# Designing an antibody against ribosomal protein L18

The target is 50S ribosomal protein L18 from Solanoideae, possibly a single domain of it: MVIPPPVRPDRVTKFLKPYVLRMHFTNKYVNAQVVHTPTATVAASASTQEKGLRLAMVESKENTRDVAAAAKIGKLLGERLQAKGVPAISVFFKREQRYHGKVKAVIDSVREAGIELV

The starting antibody Fv, numbered sequentially along each chain: VH: EVQLVESGGGLVKPGGSLKLSCTASGFKFSRYFMSWVRQTPEKRLEWVAFISNNNDQKYYPDTVKGRFTISRDNAENTLYLQMSSLKSEDTAIYYCARESSSGLDYWGLGTTLTVSS VL: DIQMTQSPSSLSASLGGRVTITCKASQDISNYLAWYQHKPGKGPRLLIHYADKLQPGIPSRFSGSGSGRDYSFSISNLEPEDVATYYCLQHFDYESFGAGTKLELK

Co-folded model of the target and the binder:
């Protein structure tokens, strides 16, 4: 007589900090996105590669990869996070990224838009 | 109101060690990056350590790298600076300061470290 | 490392007068420039951030200007409580301070 093993309960998947900011900087663009880690989905993103924003910045002679562009992306991302009802994020720093320059500009602008760090 | 209170300064001989503390109140400490800045006897201000809100990132200038360690306890709203291999050049008033988009927006009153033989 | 060259090192001026202090950065710091007042026995006080933005509660006789690498700070209508040392700070790439300017009244 074989008793089947008990079904294991689902692992606890409650994430205290499920929204993670990731930043990518190229020689031409500033890209930032917030990922909902439990579902591996993008909750919000902003990029100077977006056609409308890129065209507007070129028309006004704005650089798409400098610190001012990074601040603009952070502001736009923060607004999109608010619209999605995401009140707080944590920051993922790539090995080469530190809290200065463009990285600082993105983070500071997201915070100034009303998003908290966790 | 935002308050930062440093403590743990004193007189230490060269080669000695000392740990500074900074207790924060009036804001959500765990949401802010923090730094230590010192004022030398020549009245120069020097940044000496940075820490992110969750301990993931710590930075130091070359003058203290390897000798100073910044840390934090978010449950106790406390910032720390562990200093070792102290030199006379480390004699200064040490401030903890809160990082913001405006720079260092709030500072404590400072605690004095004197390193003398 | 970004170097901040602050001048002059000291100033002496009369009550009600005006003074100007300058800071030059070794590279473009994108207006990540702050001005501090420091009095003995107290922590530095942030007066101006982002080159020209006055902090809440700071009198409008304090002002800042500049961009790129060249920044200025002015105090008009000098009062006795303005006796202090003033510092600029770049916080674009870590932190570095100017050497300070000691202000005294005649």
């Amino acid at each position: 007589m074989v008793i089947p093993p008990p079904v294991r309960p689902d692992r606890v998947t409650k994430f205290l900090k499920p929204y993670v900011l990731r930043m990518h900087f190229t020689n031409k663009y500033v890209n930032a996105q917030v990922v909902h880690t439990p579902t591996a989905t993008v909750a919000a993103s902003a990029s100077t590669q977006e056609k409308g924003l890129r065209l507007a910045m070129v028309e006004s002679k704005e650089n798409t990869r400098d610190v001012a562009a990074a601040a603009k992306i952070g502001k736009l991302l923060g607004e999109r996070l608010q619209a999605k009802g995401v009140p707080a994020i944590s920051v993922f720093f790539k090995r080469e990224q530190r809290y200065h320059g463009k990285v600082k500009a993105v983070i500071d602008s997201v915070r100034e838009a009303g998003i908290e760090l966790v | 109101e935002v308050q930062l209170v440093e403590s743990g300064g004193g007189l230490v001989k060269p080669g000695g060690s000392l740990k500074l503390s900074c207790t924060a109140s009036g804001f959500k400490f765990s949401r802010y990056f923090m730094s230590w800045v010192r004022q030398t006897p020549e009245k120069r201000l020097e940044w000496v350590a940075f820490i992110s809100n969750n301990n993931d990132q710590k930075y130091y200038p070359d003058t203290v790298k390897g000798r100073f360690t910044i840390s934090r306890d978010n449950a106790e709203n406390t910032l720390y600076l562990q200093m070792s291999s102290l030199k006379s050049e480390d004699t200064a008033i040490y401030y903890c300061a809160r990082e913001s988009s405006s720079g260092l927006d709030y500072w404590g009153l400072g605690t004095t470290l004197t390193v003398s033989s | 490392d970004i170097q901040m060259t602050q001048s002059p090192s000291s100033l002496s001026a009369s009550l009600g007068g005006r003074v100007t202090i300058t800071c030059k950065a070794s590279q473009d710091i994108s207006n990540y420039l702050a001005w501090y007042q420091h009095k003995p026995g107290k922590g530095p006080r942030l007066l101006i951030h982002y080159a020209d933005k006055l902090q809440p509660g700071i009198p409008s006789r304090f002002s800042g200007s500049g961009s790129g690498r060249d920044y200025s700070f002015s105090i008009s209508n000098l009062e006795p409580e303005d006796v202090a040392t003033y510092y600029c700070l770049q916080h674009f790439d870590y932190e570095s301070f100017g050497a300070g300017t000691k202000l005294e009244l005649k």

All structures and changes in binding described here are computational predictions, not experimental observations.

## The heavy-chain loops

Round 1 combines heavy-chain S101E with light-chain D52S, and the predicted effect is positive. In CDR-H3, S101 rests against the target's helical residues D108 and E112 and hydrogen-bonds to E112. The glutamate keeps only the D108 contact, and heavy-chain R31 loses a backbone hydrogen bond to target R111. Light-chain position 52 has no steady contact either way. The contacts do not explain the gain, but this variant becomes the working design.

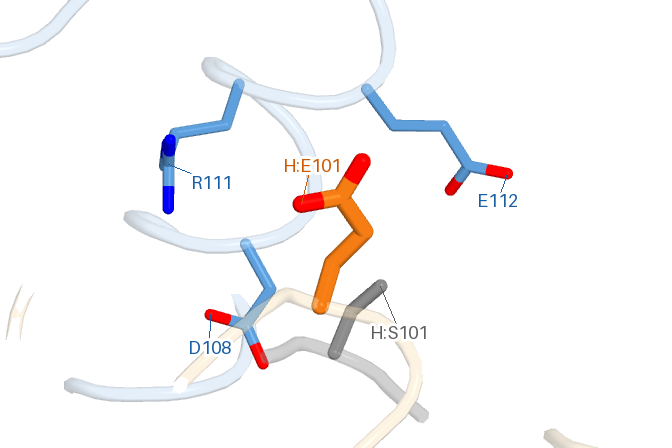
Heavy-chain S101E beside target D108, R111 and E112, with the old side chain gray, the new one orange and target residues blue. Dashes in these pictures mark polar contacts in a single prediction; the text follows the consensus of the predictions, so the two can differ.

Round 2 tries heavy-chain F33Q and Y59W, and the variant is predicted to bind much more weakly. F33, in CDR-H1, lies against target Y99 and L117. Y59, in CDR-H2, touches target R98 and Y99 and hydrogen-bonds to the Y99 backbone. The variant cannot be placed reliably, so we can only infer that a polar glutamine, a bulkier tryptophan or both fit poorly here. Neither is kept.

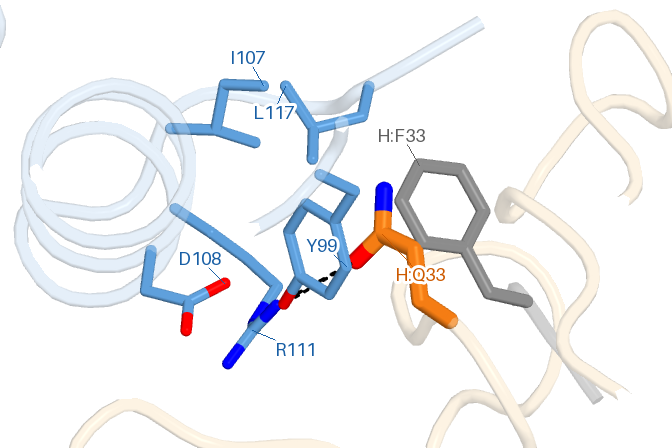
Heavy-chain F33Q with target Y99, R111 and L117.

Round 3 introduces heavy-chain E99L and E101Y and reverses the earlier light-chain change with S52D. The predicted effect is positive. In CDR-H3, E99 only grazes target R111, whereas leucine packs against target Y99. The tyrosine at 101 extends the contact from D108 to R111 and E112, although heavy-chain Y32 loses its packing on R111. Light-chain 52 still makes no steady contact. Broader packing by the two heavy-chain residues plausibly explains the gain, and all three substitutions enter the working design.

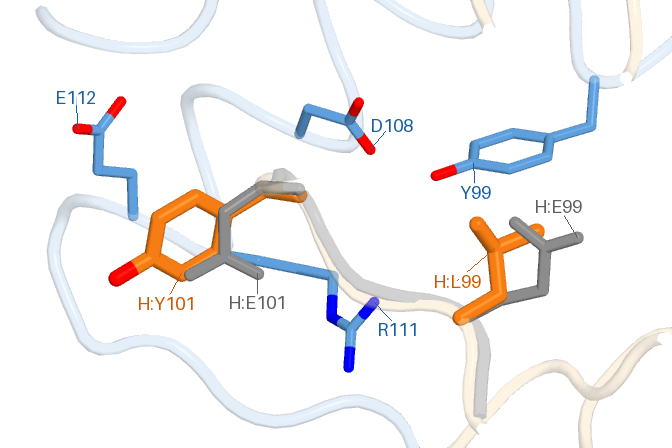
Heavy-chain E99L and E101Y with target Y99, D108, R111 and E112.

In round 4, heavy-chain Q57K gives a design predicted to bind more weakly. This CDR-H2 position touches target F93 with either side chain. The lysine adds a hydrogen bond to the target's Q97 backbone, and light-chain D93 gains packing on target H100, so the contacts do not account for the loss. A positive charge may be unwelcome on a target loop that already carries R98. Q57 stays.

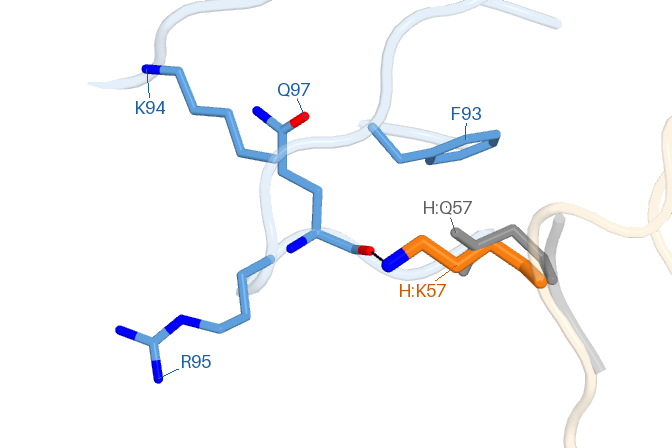
Heavy-chain Q57K near target F93, K94, R95 and Q97.

Round 5 makes heavy-chain F33M, F50L and L99W together, with a strongly negative predicted effect. All three original residues, one from each heavy-chain loop, press against target Y99, and the variant has no dependable binding pose. The replacements are all hydrophobic, which suggests that shape matters here as well as nonpolar character. The working design is unchanged.

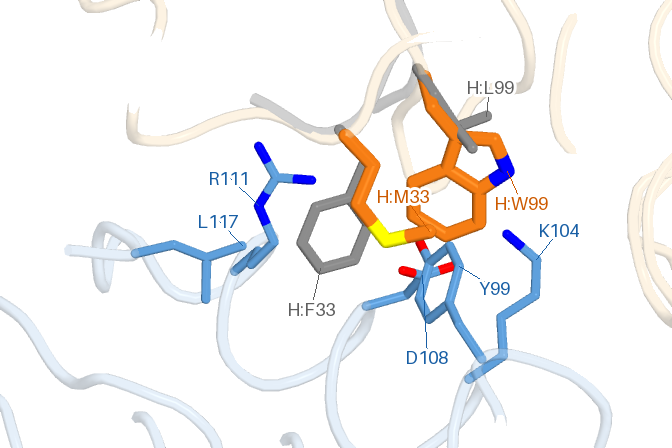
Heavy-chain F33M and L99W, laid onto the working design's pose, near target Y99, R111 and L117.

## The light chain and its heavy-chain neighbors

Round 6 tests light-chain S30Y alone, and the variant is predicted to bind more tightly. Both residues at this CDR-L1 position touch V67, on a target helix, but an aromatic ring probably covers the valine's nonpolar surface better than a serine can. Elsewhere, heavy-chain R31 gains packing on target L117, and light-chain Y94 on target H100. Y30 joins the working design.

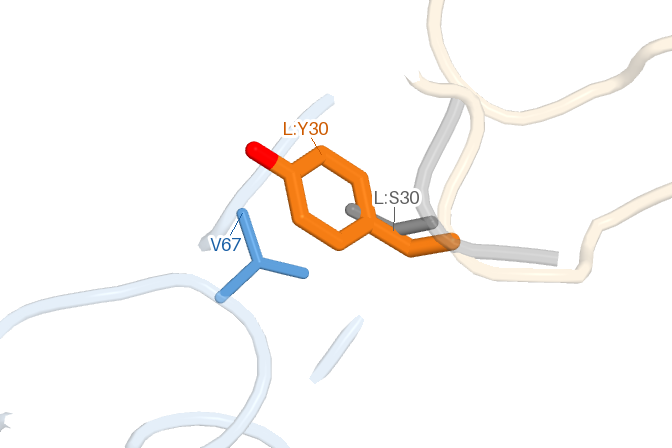
Light-chain S30Y beside target V67.

Round 7 brings heavy-chain Y32A, D56E and Y59N, and predicted binding is essentially unchanged. Y32 only brushes target R111, and D56 only brushes V91 and F93, so they have little to lose. N59 hydrogen-bonds to target R98 but gives up the tyrosine's packing and its bond to the Y99 backbone. Heavy-chain Q57 appears to compensate, packing on R98 and bonding to the backbones of target Q97 and Y99. The substitutions are not carried forward.

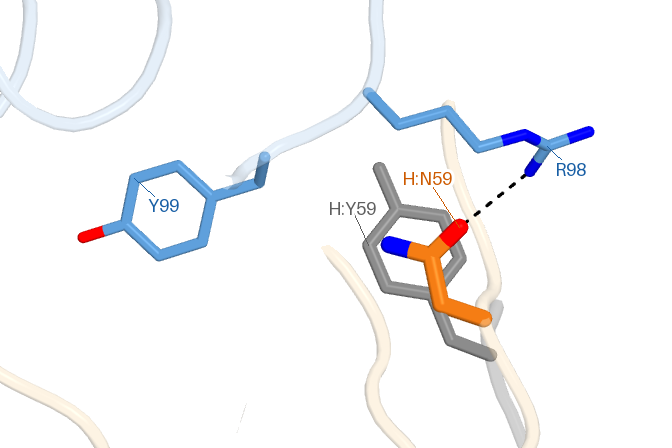
Heavy-chain Y59N with target R98 and Y99.

Round 8 pairs heavy-chain Y101S with light-chain H91D, and the pair is predicted to bind far more weakly. The serine restores the hydrogen bond to target E112 but no longer reaches R111. In CDR-L3, H91 packs against target K104 and hydrogen-bonds to it through both backbone and side chain. Aspartate keeps the packing and replaces those bonds with a salt bridge, while light-chain Y94 loses contact with target H100. The new ion pair apparently cannot offset the combined losses, and both substitutions are dropped.

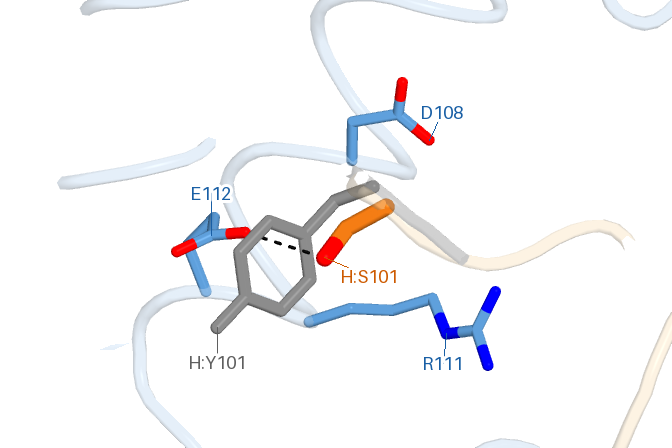
Heavy-chain Y101S with target D108, R111 and E112.

Round 9 changes light-chain H91Q alone, and the predicted effect is negative. Although glutamine can form hydrogen bonds, here it scarcely reaches target K104. Light-chain Y32 gains packing on target A105, evidently too little to compensate. The histidine ring seems well shaped to meet the lysine, and it is retained.

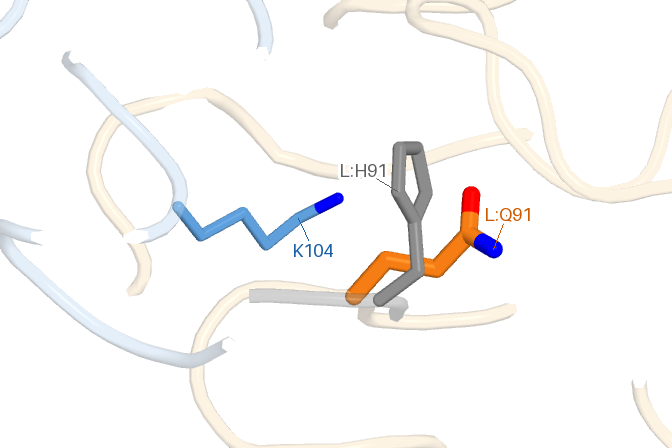
Light-chain H91Q beside target K104.

In round 10, heavy-chain D56E and Y101S yield a variant predicted to bind more weakly. Position 56 loses its faint contacts, S101 again trades packing on target R111 for a hydrogen bond to E112, and heavy-chain R31 loses its packing on target E116 and L117. Because D56E was part of a neutral combination in round 7, losing the tyrosine is the likelier cause. Neither substitution is adopted.

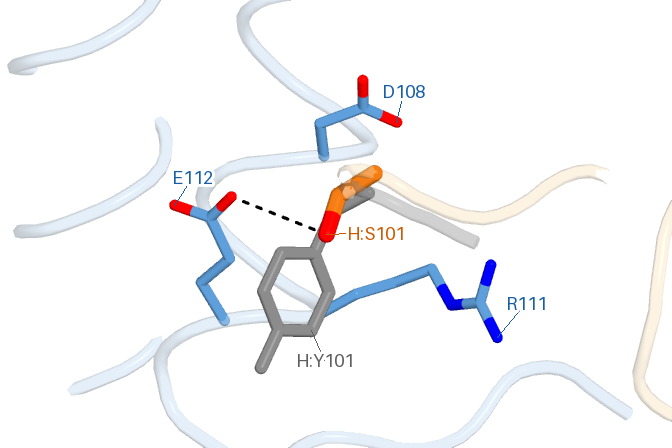
Heavy-chain Y101S against the target helix bearing D108, R111 and E112.

Round 11 combines heavy-chain L99P and Y101L with light-chain Y30R, and the predicted effect is strongly negative. The original residues cover target Y99, the D108 to E112 stretch and V67, respectively, and no credible pose emerges without them. Proline may distort CDR-H3, leucine offers less surface than tyrosine, and arginine brings charge to a nonpolar contact. These possibilities cannot be separated, and the variant is set aside.

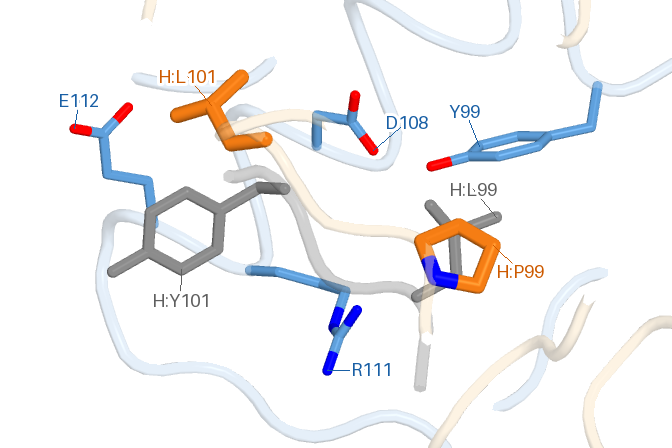
Heavy-chain L99P and Y101L with target Y99, D108, R111 and E112.

## Around the target's Y99 loop and C-terminus

Round 12 makes the single substitution heavy-chain F33I, which is predicted to bind much more weakly. Phenylalanine spans target Y99 and L117, whereas isoleucine touches only Y99. Heavy-chain Y59 and L99 also lose their packing on that tyrosine. Heavy-chain R31 shifts from target L117 to V118, and heavy-chain N53 picks up L117. The flat ring seems to organize a cluster that a shorter, branched side chain cannot, which also fits rounds 2 and 5. F33 remains.

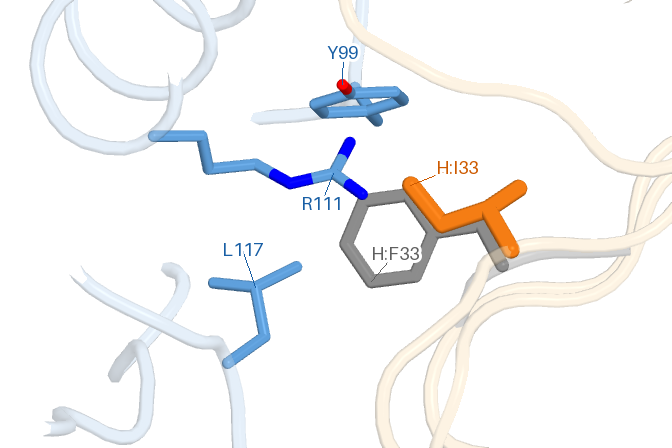
Heavy-chain F33I with target Y99, R111 and L117.

Round 13 alters CDR-H2 with heavy-chain N53M, N54E and Y59E, for a large negative predicted effect. E54 turns a glancing contact with target K17 into a salt bridge, and E59 forms another with R98 but lets go of Y99. M53 packs on target L117 and V118 at the cost of asparagine's hydrogen bond to the V118 backbone. Heavy-chain R31 exchanges its packing on target E116 and L117 for V118. Heavy-chain Q57 bonds to the Y99 backbone as in round 7, so the change at 59 may not be the main problem. Exposed salt bridges compete with water and often add little. The variant is not kept.

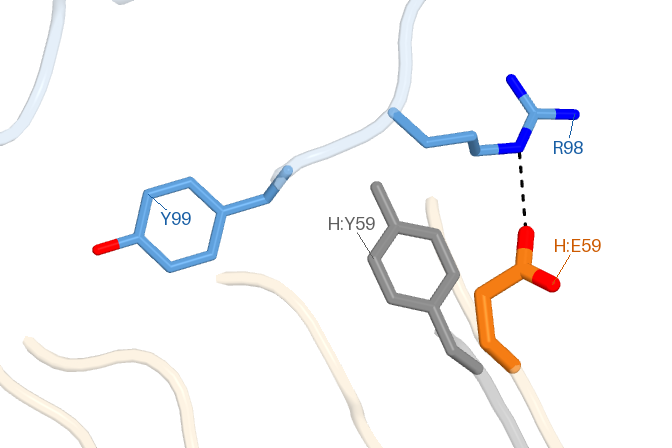
Heavy-chain Y59E with target R98 and Y99.

With heavy-chain D56N and light-chain F92L and D93I, the round 14 variant is predicted to bind far more weakly. In CDR-L3, F92 packs on target V67 and G101 and shares a backbone hydrogen bond with G101, while D93 hydrogen-bonds to target H100. None of the three replacements holds a steady contact. The pose shifts, with heavy-chain Y59 releasing target Y99 and heavy-chain R31 releasing L117. Since position 56 is peripheral, the light-chain pair probably helps fix the antibody's orientation. The working design stands.

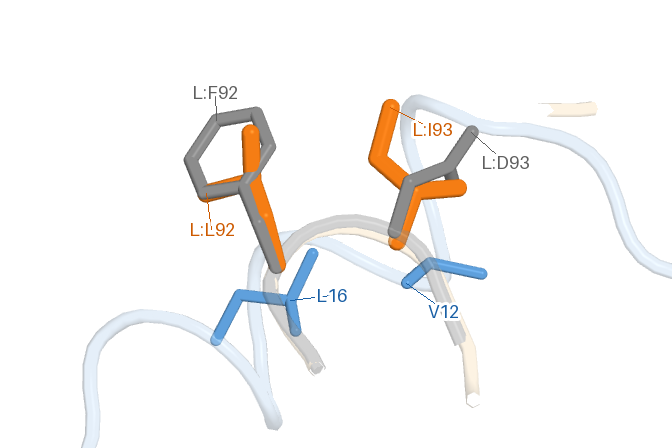
Light-chain F92L and D93I near target V12 and L16, with the old binder laid onto the new pose.

Round 15 tries heavy-chain R31Y, F33K and Q57L, and the predicted effect is strongly negative. The variant has no reliable pose. Tyrosine cannot reproduce R31's salt bridge with target E116, lysine puts a charge between target Y99 and L117, and leucine removes the polar group beside target F93. Round 12 suggests that losing F33 could be enough by itself. None is retained.

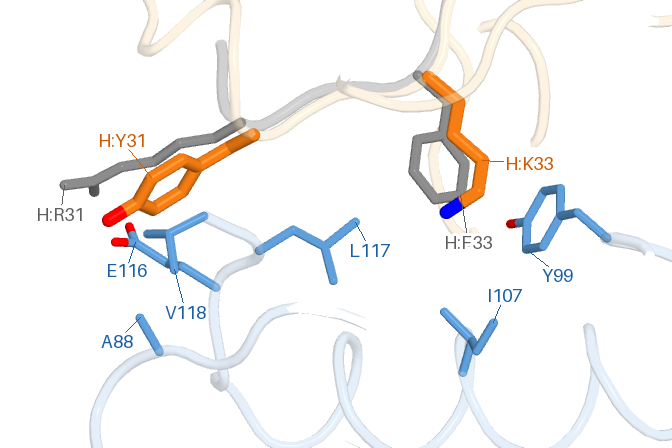
Heavy-chain R31Y and F33K, laid onto the working design's pose, near target Y99, E116 and L117.

Round 16 makes heavy-chain S100A, with a neutral predicted effect. Serine and alanine at this CDR-H3 position both just skim target R111, so the hydroxyl appears to contribute little. The working design keeps its serine.

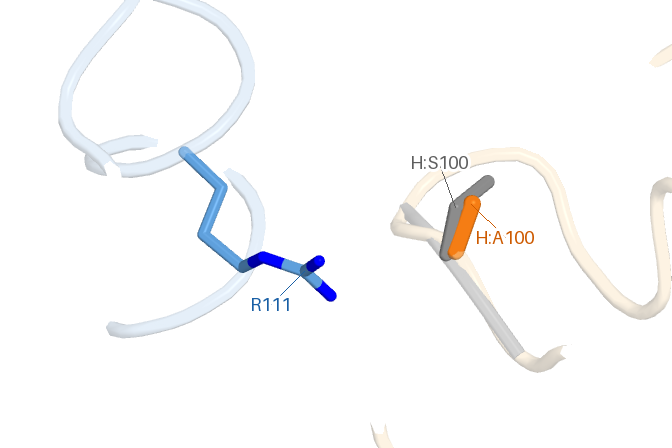
Heavy-chain S100A beside target R111.

In round 17, heavy-chain N53R is predicted to bind much more weakly. N53 hydrogen-bonds to the backbone of V118, the last residue of the target sequence, and with arginine no trustworthy pose is found. Together with round 13, this suggests that the site favors a short polar side chain over a long one. N53 stays.

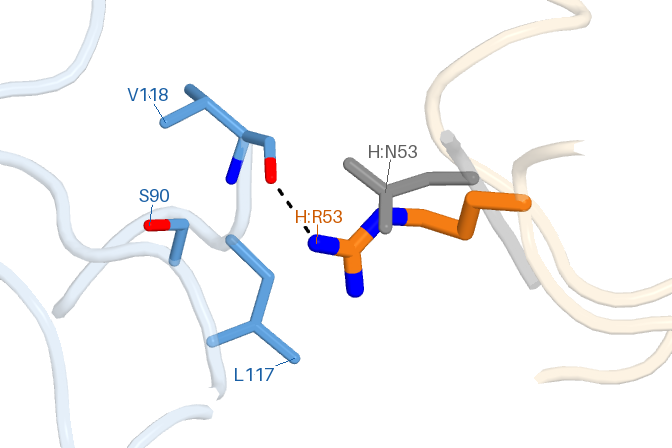
Heavy-chain N53R near target S90, L117 and V118.

## What the target favors

The best design is the one from round 6. It differs from the start by heavy-chain E99L and S101Y and light-chain S30Y, has a confidently modelled interface, and is predicted to bind far more tightly.

Its sequence is: VH: EVQLVESGGGLVKPGGSLKLSCTASGFKFSRYFMSWVRQTPEKRLEWVAFISNNNDQKYYPDTVKGRFTISRDNAENTLYLQMSSLKSEDTAIYYCARLSYSGLDYWGLGTTLTVSS VL: DIQMTQSPSSLSASLGGRVTITCKASQDIYNYLAWYQHKPGKGPRLLIHYADKLQPGIPSRFSGSGSGRDYSFSISNLEPEDVATYYCLQHFDYESFGAGTKLELK

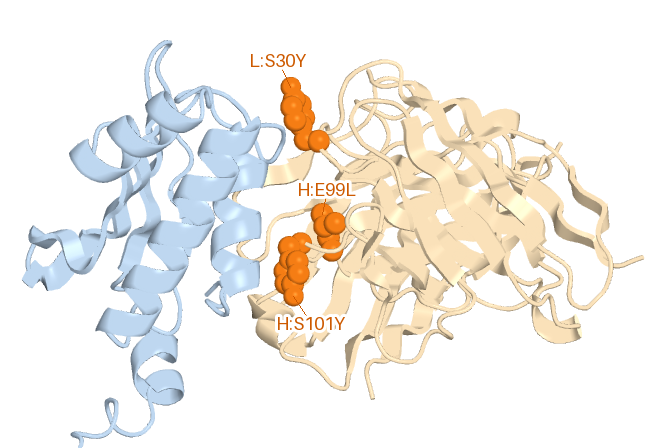
The final complex, with the target pale blue, the binder pale orange and side chains that differ from the start shown as orange spheres.

The predictions favor a closely fitted nonpolar cluster around target Y99, formed by heavy-chain F33, F50, Y59 and L99. F33, which also reaches L117, has the clearest support, while Y59 can give way to asparagine in at least one combination. They also favor broad aromatic side chains on the target's helices: heavy-chain Y101 across D108, R111 and E112, and light-chain Y30 on V67.

Specific contacts around these patches appear worth preserving. In the heavy chain, the small amide of N53 meets the V118 backbone, R31 pairs with E116, and neutral Q57 lies against F93. In the light chain, the ring of H91 holds K104, aromatic F92 meets V67 and G101, and D93 and Y94 hydrogen-bond to H100 and R98. Heavy-chain positions 32, 56 and 100 look more tolerant, though changing them brings no predicted gain.

The predictions argue against removing the ring at heavy-chain 33, shrinking heavy-chain 101, lengthening heavy-chain 53, placing lysine at heavy-chain 57 or replacing light-chain 91 to 93. They also discourage giving up fitted packing and hydrogen bonds for new salt bridges.